# Editing a nanobody against an archaeal DsrE family protein

The target is a DsrE family protein from Archaea: MCGKLLVVILSGDDQYKVQWGLRLALNSYRHPYGEKLVDDVKVLLFGLGCSIVNPKMPYYEKFKERINALTDASVEVATCVSIVKQINLEEESKVLGIKLVHASVYTSQCVSEGYTIMTF

The starting nanobody, numbered sequentially rather than by an antibody scheme: QVQLVESGGGLVRTGGSLRLSCAASGSLSGPFQRKWYRQAPGLQREWIATIMPEGRAGYASSVEGRFTGSRENEETVYLYLNNLEPEDTAVYYCEVHDNYPGRDYWGQGTQVTVSS

Predicted structure:
């Protein structure tokens, strides 16, 4: 029993934090060290992190590749529906298979289910 | 060896329905996202749906409410096309992105033609 992790990407303007946060999420769930390091991982894009799906973003192709790797591994990636509607990235989020959620409800549910939260 | 095969296209009247299938073989079969695109003559390929490994689906606004995606298993997903209109006439493609080796795989497409 290894616990559960919620990785929150807040710093969408910092490509290193974004990429390392997404990489940590994947590697914590499964990957080169062998089997799973934790029982479940979820990723939430919030604040400026919601903007990483913008195709005009510097490093967008790297962000897309990281998100695809997460979803291929069955790691849930979610984003704040209110923010993506305000910045007109709702469809870009859906194209990538990202779940649209109300961030306060989503994080509260993760807390109640015993997720440890890390922010990037 | 590895393939995506779309099927189920055909000729239908306005208001009609079709079910498209996408079958993946080999390393493309698995718990991966399956995406549907379409391309009408003279237009660029348009994303229409993403079906997640667990079955949840997201849709382009142009088809939301009319089209429904579902996953049968790791090999096969469906796209149900309802209330079809002439502007839905296109070749419909299935796509998988495989991060290892970092490649998009496309099927050959299935033609959907909606007559008025």
């Amino acid at each position: 029993m290894c616990g559960k992790l919620l990785v929150v990407i807040l710093s969408g303007d910092d490509q290193y934090k974004v990429q390392w946060g997404l990489r940590l999420a994947l590697n914590s769930y499964r990957h080169p060290y062998g089997e799973k390091l934790v029982d479940d991982v979820k990723v939430l894009l919030f604040g400026l992190g919601c903007s990483i799906v913008n195709p005009k973003m510097p490093y967008y192709e790297k962000f897309k590749e990281r998100i695809n790797a997460l979803t291929d591994a069955s790691v849930e990636v979610a984003t704040c529906v209110s923010i993506v509607k305000q910045i007109n990235l709702e469809e870009e989020s859906k194209v990538l298979g990202i779940k649209l959620v109300h961030a306060s409800v989503y994080t509260s549910q993760c807390v109640s289910e015993g997720y440890t939260i890390m922010t990037f | 060896q590895v393939q995506l095969v779309e099927s189920g296209g055909g000729l239908v009247r306005t208001g009609g329905s079709l079910r498209l299938s996408c079958a993946a073989s080999g390393s493309l079969s698995g718990p991966f996202q399956r995406k549907w695109y379409r391309q009408a003559p003279g237009l660029q390929r348009e994303w229409i749906a993403t079906i997640m490994p667990e079955g949840r689906a997201g849709y382009a606004s142009s088809v939301e409410g009319r089209f429904t995606g579902s996953r049968e298993n790791e090999e096969t997903v469906y796209l149900y096309l309802n209330n079809l209109e002439p502007e839905d006439t296109a070749v419909y493609y299935c796509e998988v992105h495989d991060n290892y080796p970092g490649r998009d795989y496309w099927g050959q497409g299935t033609q959907v033609t909606v007559s008025s």

All structures and binding effects here are computed predictions, not measurements.

## 1. Gly30 to Ser

Binder Gly30, in CDR1, has no lasting contact with the target. How does a Ser variant fare against the template, the best design so far?

It is predicted to fare about equally, so the starting sequence remains the template. Ser30 only grazes target Asp72, probably too lightly to matter.

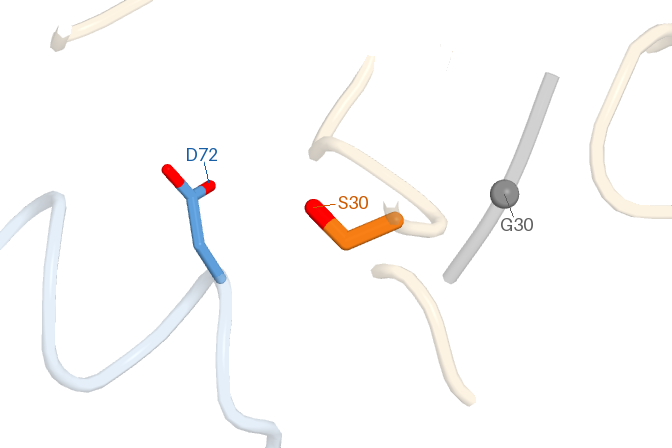
Gly30 to Ser near target Asp72, with the old side chain gray, the new one orange and target residues blue. In every panel, a dashed line is a polar contact in that particular model; a bond that most other predictions lack is treated as absent in the text.

## 2. Arg56 to Tyr

In the binder's CDR2, Arg56 hydrogen-bonds to the backbone of target Gly97 and rests against target Lys99. Does Tyr bring stronger binding?

No, predicted binding weakens sharply, and no reliable pose emerges. A rigid ring probably cannot reproduce the flexible reach of Arg toward that backbone.

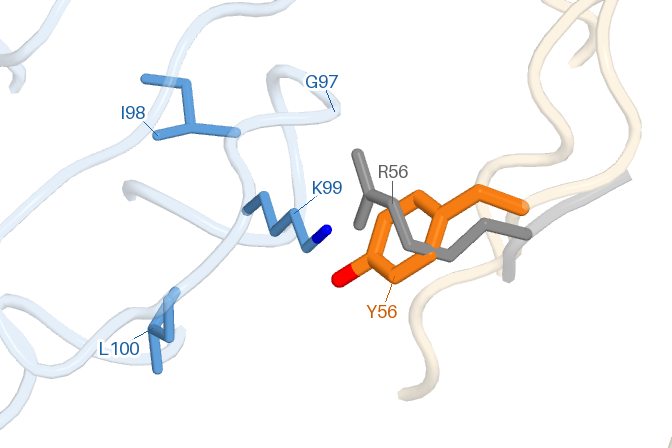
Arg56 to Tyr beside target Gly97, Ile98, Lys99 and Leu100.

## 3. Lys35 to Phe

Binder Lys35, in CDR1, hydrogen-bonds to the backbone of target Val95. If you try Phe, what do you anticipate?

The prediction is a steep decline, with the binder's placement uncertain. Phe cannot donate that bond, and its ring may fit poorly.

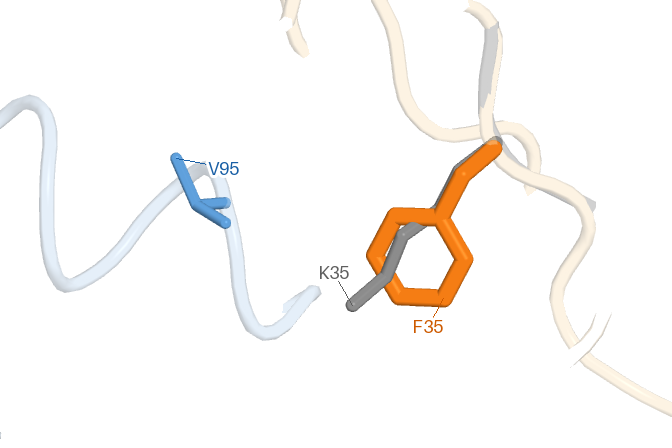
Lys35 to Phe near target Val95, with the variant laid onto the earlier design's pose.

## 4. Asn99 to Pro

In the binder's CDR3, Asn99 meets a helical stretch of the target, hydrogen-bonding to the Glu65 backbone and touching Asn68. How does Pro change affinity?

It is expected to lower it greatly, and no convincing complex forms. Pro lacks a hydrogen-bonding side chain and may also bend the loop.

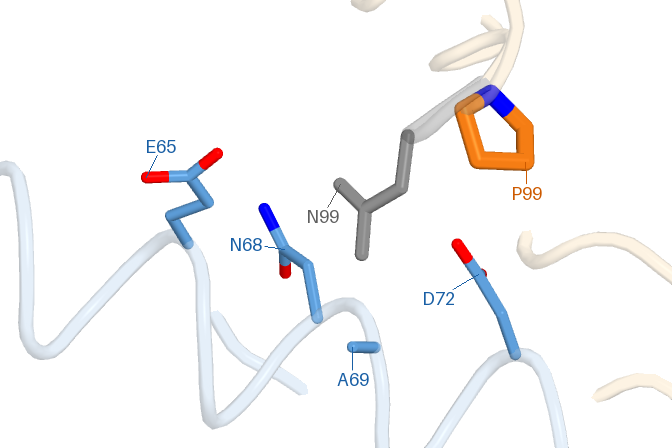
Asn99 to Pro beside target Glu65, Asn68, Ala69 and Asp72.

## 5. Asn99 to Val

How does the design fare when Val replaces binder Asn99, with its contacts to target Glu65 and Asn68?

It is predicted to fare far worse, without a settled pose. Val lacks the ring constraint of Pro, so losing the polar group is the likelier shared cause.

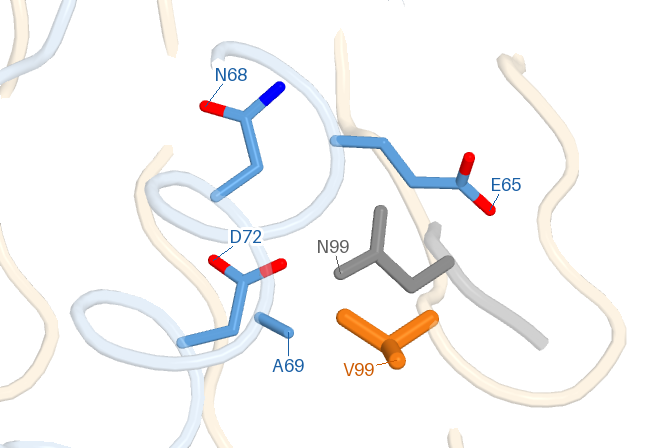
Asn99 to Val beside target Glu65, Asn68, Ala69 and Asp72.

## 6. Pro31 to Ser

Binder Pro31, in CDR1, just brushes target Asp72. Does Ser strengthen binding?

Yes, stronger binding is predicted, and Ser31 enters the template. It touches Asp72 just as lightly, so contacts do not explain the gain. A small, less constrained residue may let the loop settle better.

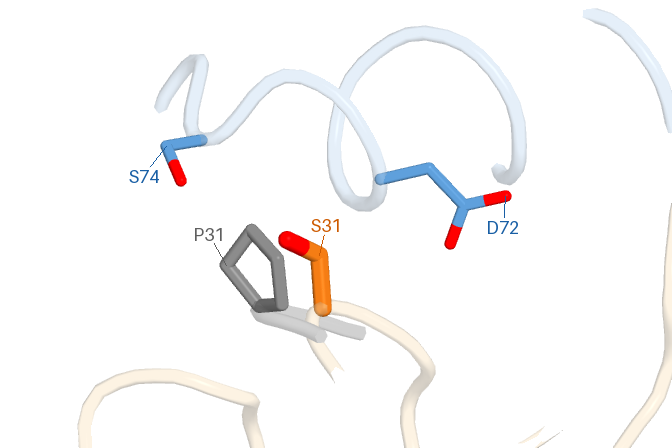
Pro31 to Ser near target Asp72 and Ser74.

## 7. Gln33 to Leu

Binder Gln33, in CDR1, hydrogen-bonds to the target at Thr71 and the Leu96 backbone. What would you anticipate from Leu?

A large decline is predicted, with no dependable binding arrangement. Leu is similar in size but nonpolar, which suggests that the amide's bonds matter.

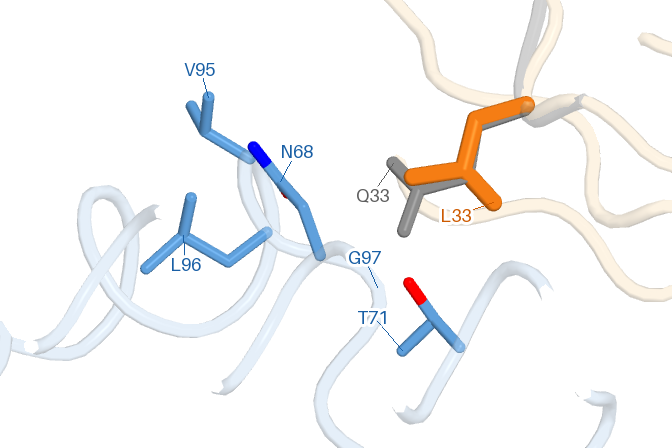
Gln33 to Leu among target Asn68, Thr71, Val95, Leu96 and Gly97.

## 8. Gln33 to Tyr

How does affinity change if Tyr replaces binder Gln33, which links target Thr71 and Leu96?

Predicted affinity drops steeply, and the pose is unresolved. Tyr can hydrogen-bond, but its long, stiff side chain probably puts the hydroxyl out of position.

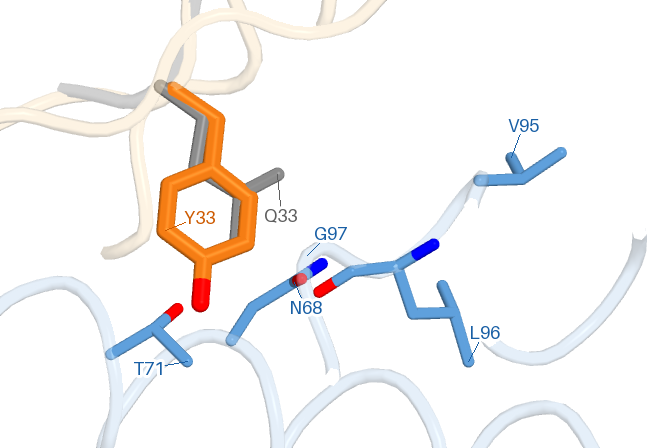
Gln33 to Tyr near target Thr71 and Leu96, with the variant laid onto the earlier design's pose.

## 9. Asn99 to Leu

In the current template, binder Asn99 still hydrogen-bonds to the backbone of target Glu65. How does a Leu variant fare?

Far worse, by prediction, and it finds no clear placement. Leu roughly mimics the shape of Asn, again pointing to lost polarity.

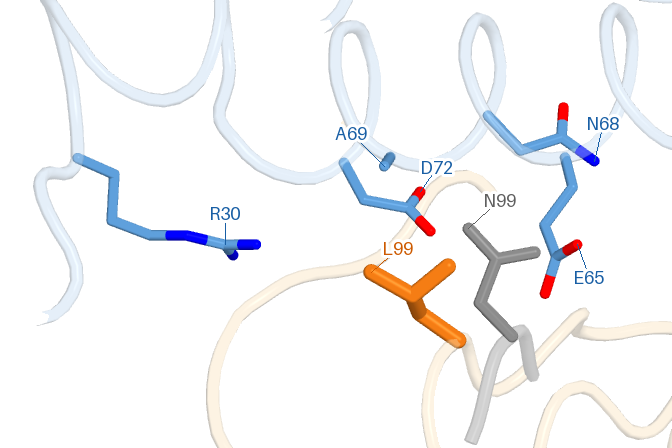
Asn99 to Leu among target Arg30, Glu65, Asn68, Ala69 and Asp72.

## 10. Met52 to Tyr

Binder Met52, in CDR2, lies against target Thr71 and Gly97. Does Tyr bring stronger binding?

No, modelled binding is much weaker, with no trustworthy pose. Flexible Met probably follows this surface, where helix meets loop, more closely than a broad ring can.

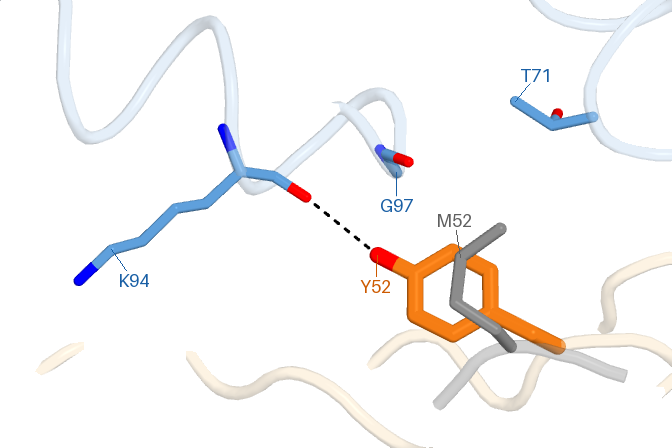
Met52 to Tyr beside target Thr71, Lys94 and Gly97.

## 11. Ser31 to Trp

Binder Ser31 makes only glancing contact with target Asp72. If you try Trp, what outcome do you expect?

A severe decline is computed, and the binder's position becomes unclear. The large ring may crowd the interface or distort CDR1, so a light contact need not mean spare room.

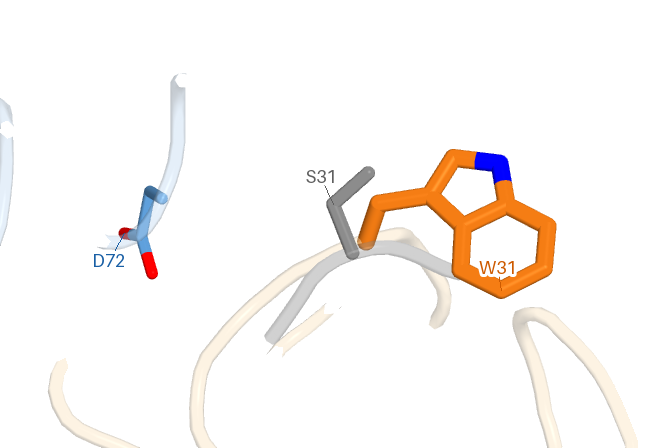
Ser31 to Trp near target Asp72.

## 12. Asn99 to Thr

How does affinity respond when Thr replaces binder Asn99, the partner of the target's Glu65 backbone?

Predicted affinity is about unchanged, and the template keeps Asn. Thr99 instead sits against target Ala69 and hydrogen-bonds to target Asp72. Since Thr is shaped like Val, its hydroxyl probably explains why it is tolerated.

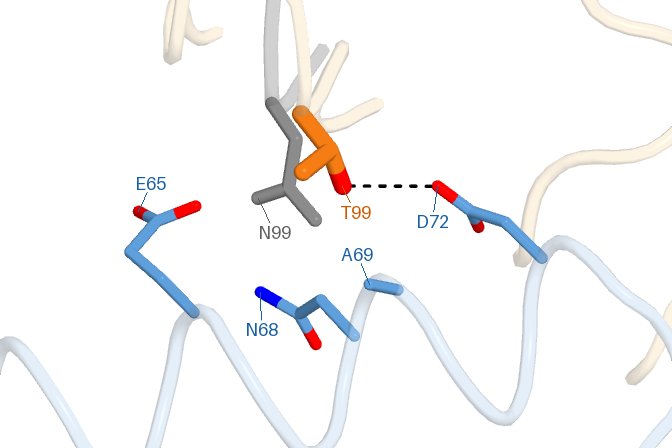
Asn99 to Thr beside target Glu65, Asn68, Ala69 and Asp72.

## 13. Met52 to Phe

How does the design fare with Phe in place of binder Met52, which contacts target Thr71 and Gly97?

It is predicted to fare far worse, with no well-defined complex. Phe lacks the hydroxyl of Tyr, so the ring itself seems to be the problem.

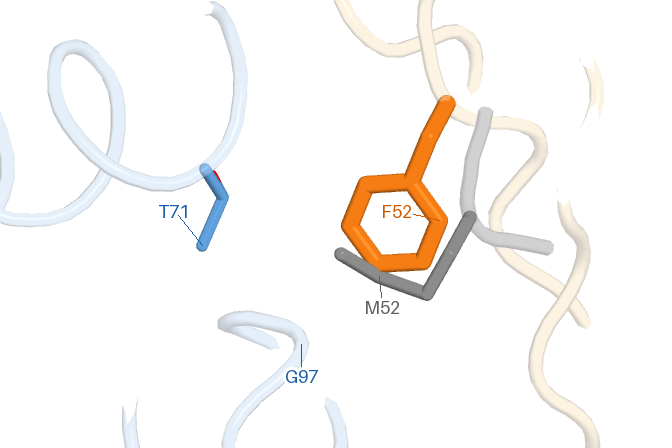
Met52 to Phe beside target Thr71 and Gly97.

## 14. Phe32 to Arg

Binder Phe32, in CDR1, only skims target Asp72 in this template. Does Arg strengthen binding?

Yes, predicted binding is stronger, and Arg32 joins Ser31 in the template. It lies along target Asp72 and forms a salt bridge with it. A positive charge probably suits this acidic spot better than a nonpolar ring.

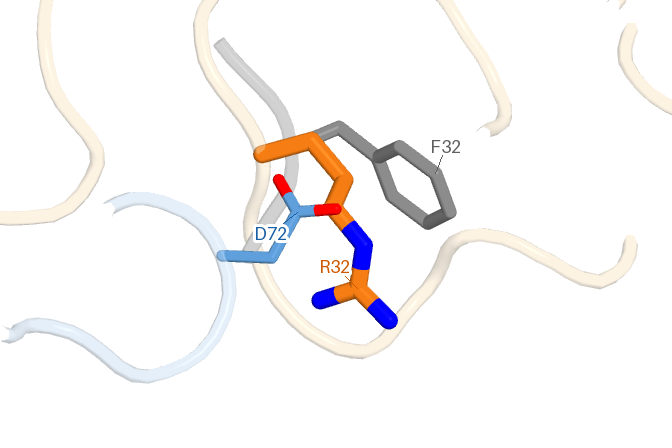
Phe32 to Arg beside target Asp72.

## 15. Arg32 to Gln

Binder Arg32 now pairs with target Asp72. What would you anticipate from Gln?

A large predicted decline, so Arg stays. Gln32 hardly reaches Asp72. Hydrogen bonds appear elsewhere, from the binder's Ser61 backbone to target Glu91 and from binder Asn99 to target Asp72, but apparently cannot replace the charge pair.

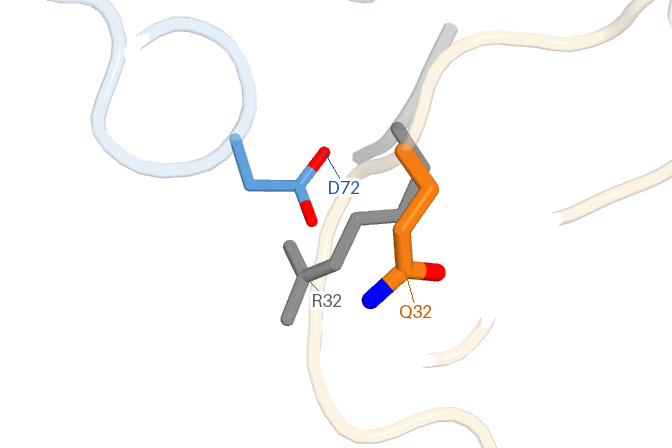
Arg32 to Gln beside target Asp72.

## 16. Gly58 to Asn

Binder Gly58, in CDR2, makes no consistent target contact. How does Asn change affinity?

It raises predicted affinity greatly, and Asn58 is carried forward. The new residue hydrogen-bonds to the backbones of target Lys94 and Ile98 and nestles against Lys94. Its amide probably reaches backbone groups that Gly leaves unused.

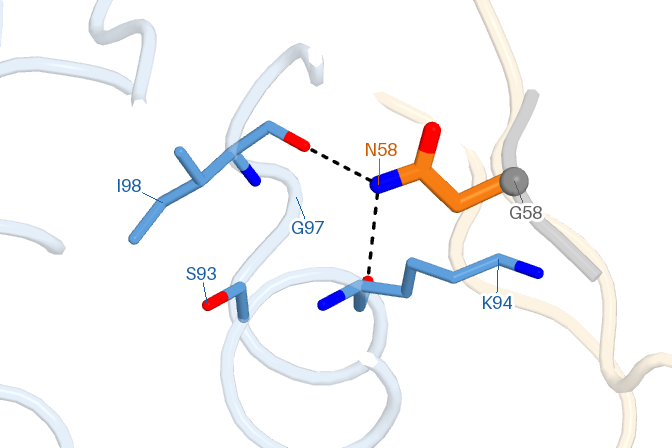
Gly58 to Asn among target Ser93, Lys94, Gly97 and Ile98.

## 17. Ser31 to Thr

Binder Ser31 still grazes target Asp72. How does a Thr variant fare against the new template?

About equally in the prediction, so Ser stays. Thr31 has no persistent target contact, while binder Asn99 gains packing against target Glu65. Either small polar residue seems acceptable.

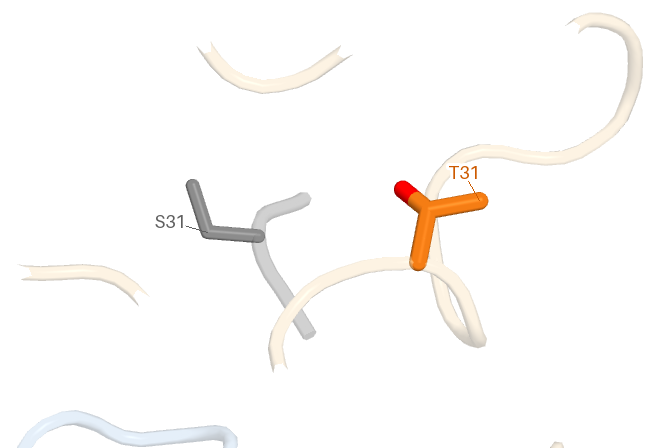
Ser31 to Thr, with the old binder laid onto the new pose and no target residue close enough to draw.

## 18. Gln33 to Ile

Binder Gln33 retains its hydrogen bonds to target Thr71 and Leu96. Does Ile bring stronger binding?

No, predicted binding weakens. Ile33 rests on target Thr71, and binder Pro53 gains packing against target Thr71 and Asp72. These contacts apparently do not repay the lost hydrogen bonds.

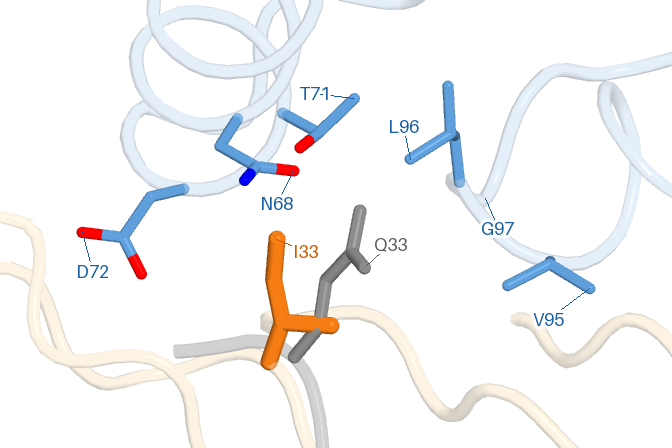
Gln33 to Ile near target Thr71, Asp72 and Leu96.

## 19. Pro53 to Thr

Binder Pro53, in CDR2, lightly touches target Thr71 and Ser74. If you try Thr, what do you anticipate?

Essentially no change is predicted, and Pro stays. Thr53 hydrogen-bonds to target Ser74, but the cost of shedding water or loosening the loop may offset that gain.

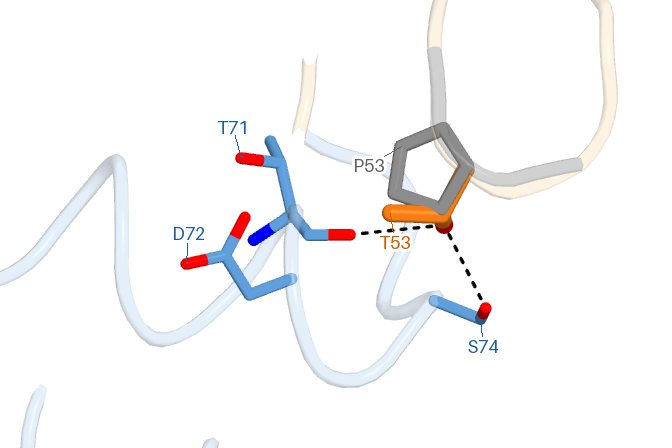
Pro53 to Thr beside target Thr71, Asp72 and Ser74.

## What this target wants from a binder

The best design combines Pro31 to Ser, Phe32 to Arg and Gly58 to Asn, and is predicted to bind far better than the start: QVQLVESGGGLVRTGGSLRLSCAASGSLSGSRQRKWYRQAPGLQREWIATIMPEGRANYASSVEGRFTGSRENEETVYLYLNNLEPEDTAVYYCEVHDNYPGRDYWGQGTQVTVSS

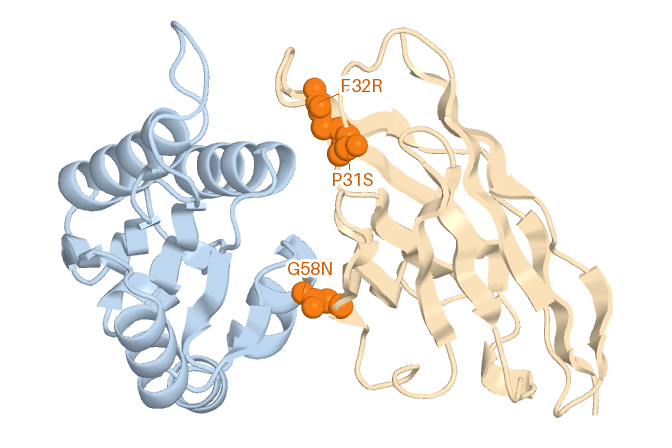
The final complex, with the target pale blue, the binder pale orange and side chains that differ from the start as orange spheres.

The predictions favor polar side chains that reach the target's backbone. Binder Gln33 bonds to target Leu96 as well as Thr71, binder Arg56 to target Gly97, and binder Asn58 to target Lys94 and Ile98. They also favor a positive charge at binder position 32 facing target Asp72, flexible Met at 52, Asn or Thr at 99, and small Ser or Thr at 31.

Around target Glu91, Lys94 and Val95, the modelled interface also includes packing by binder Lys35 and Trp47, hydrogen bonds from binder Thr50 and the Tyr59 backbone, and a salt bridge from binder Glu64. Of these, only Lys35 is tested by an edit.

The predictions argue against aromatic rings at binder positions 31, 33, 35, 52 and 56, nonpolar replacements at 33 and 99, and losing the charge at 32.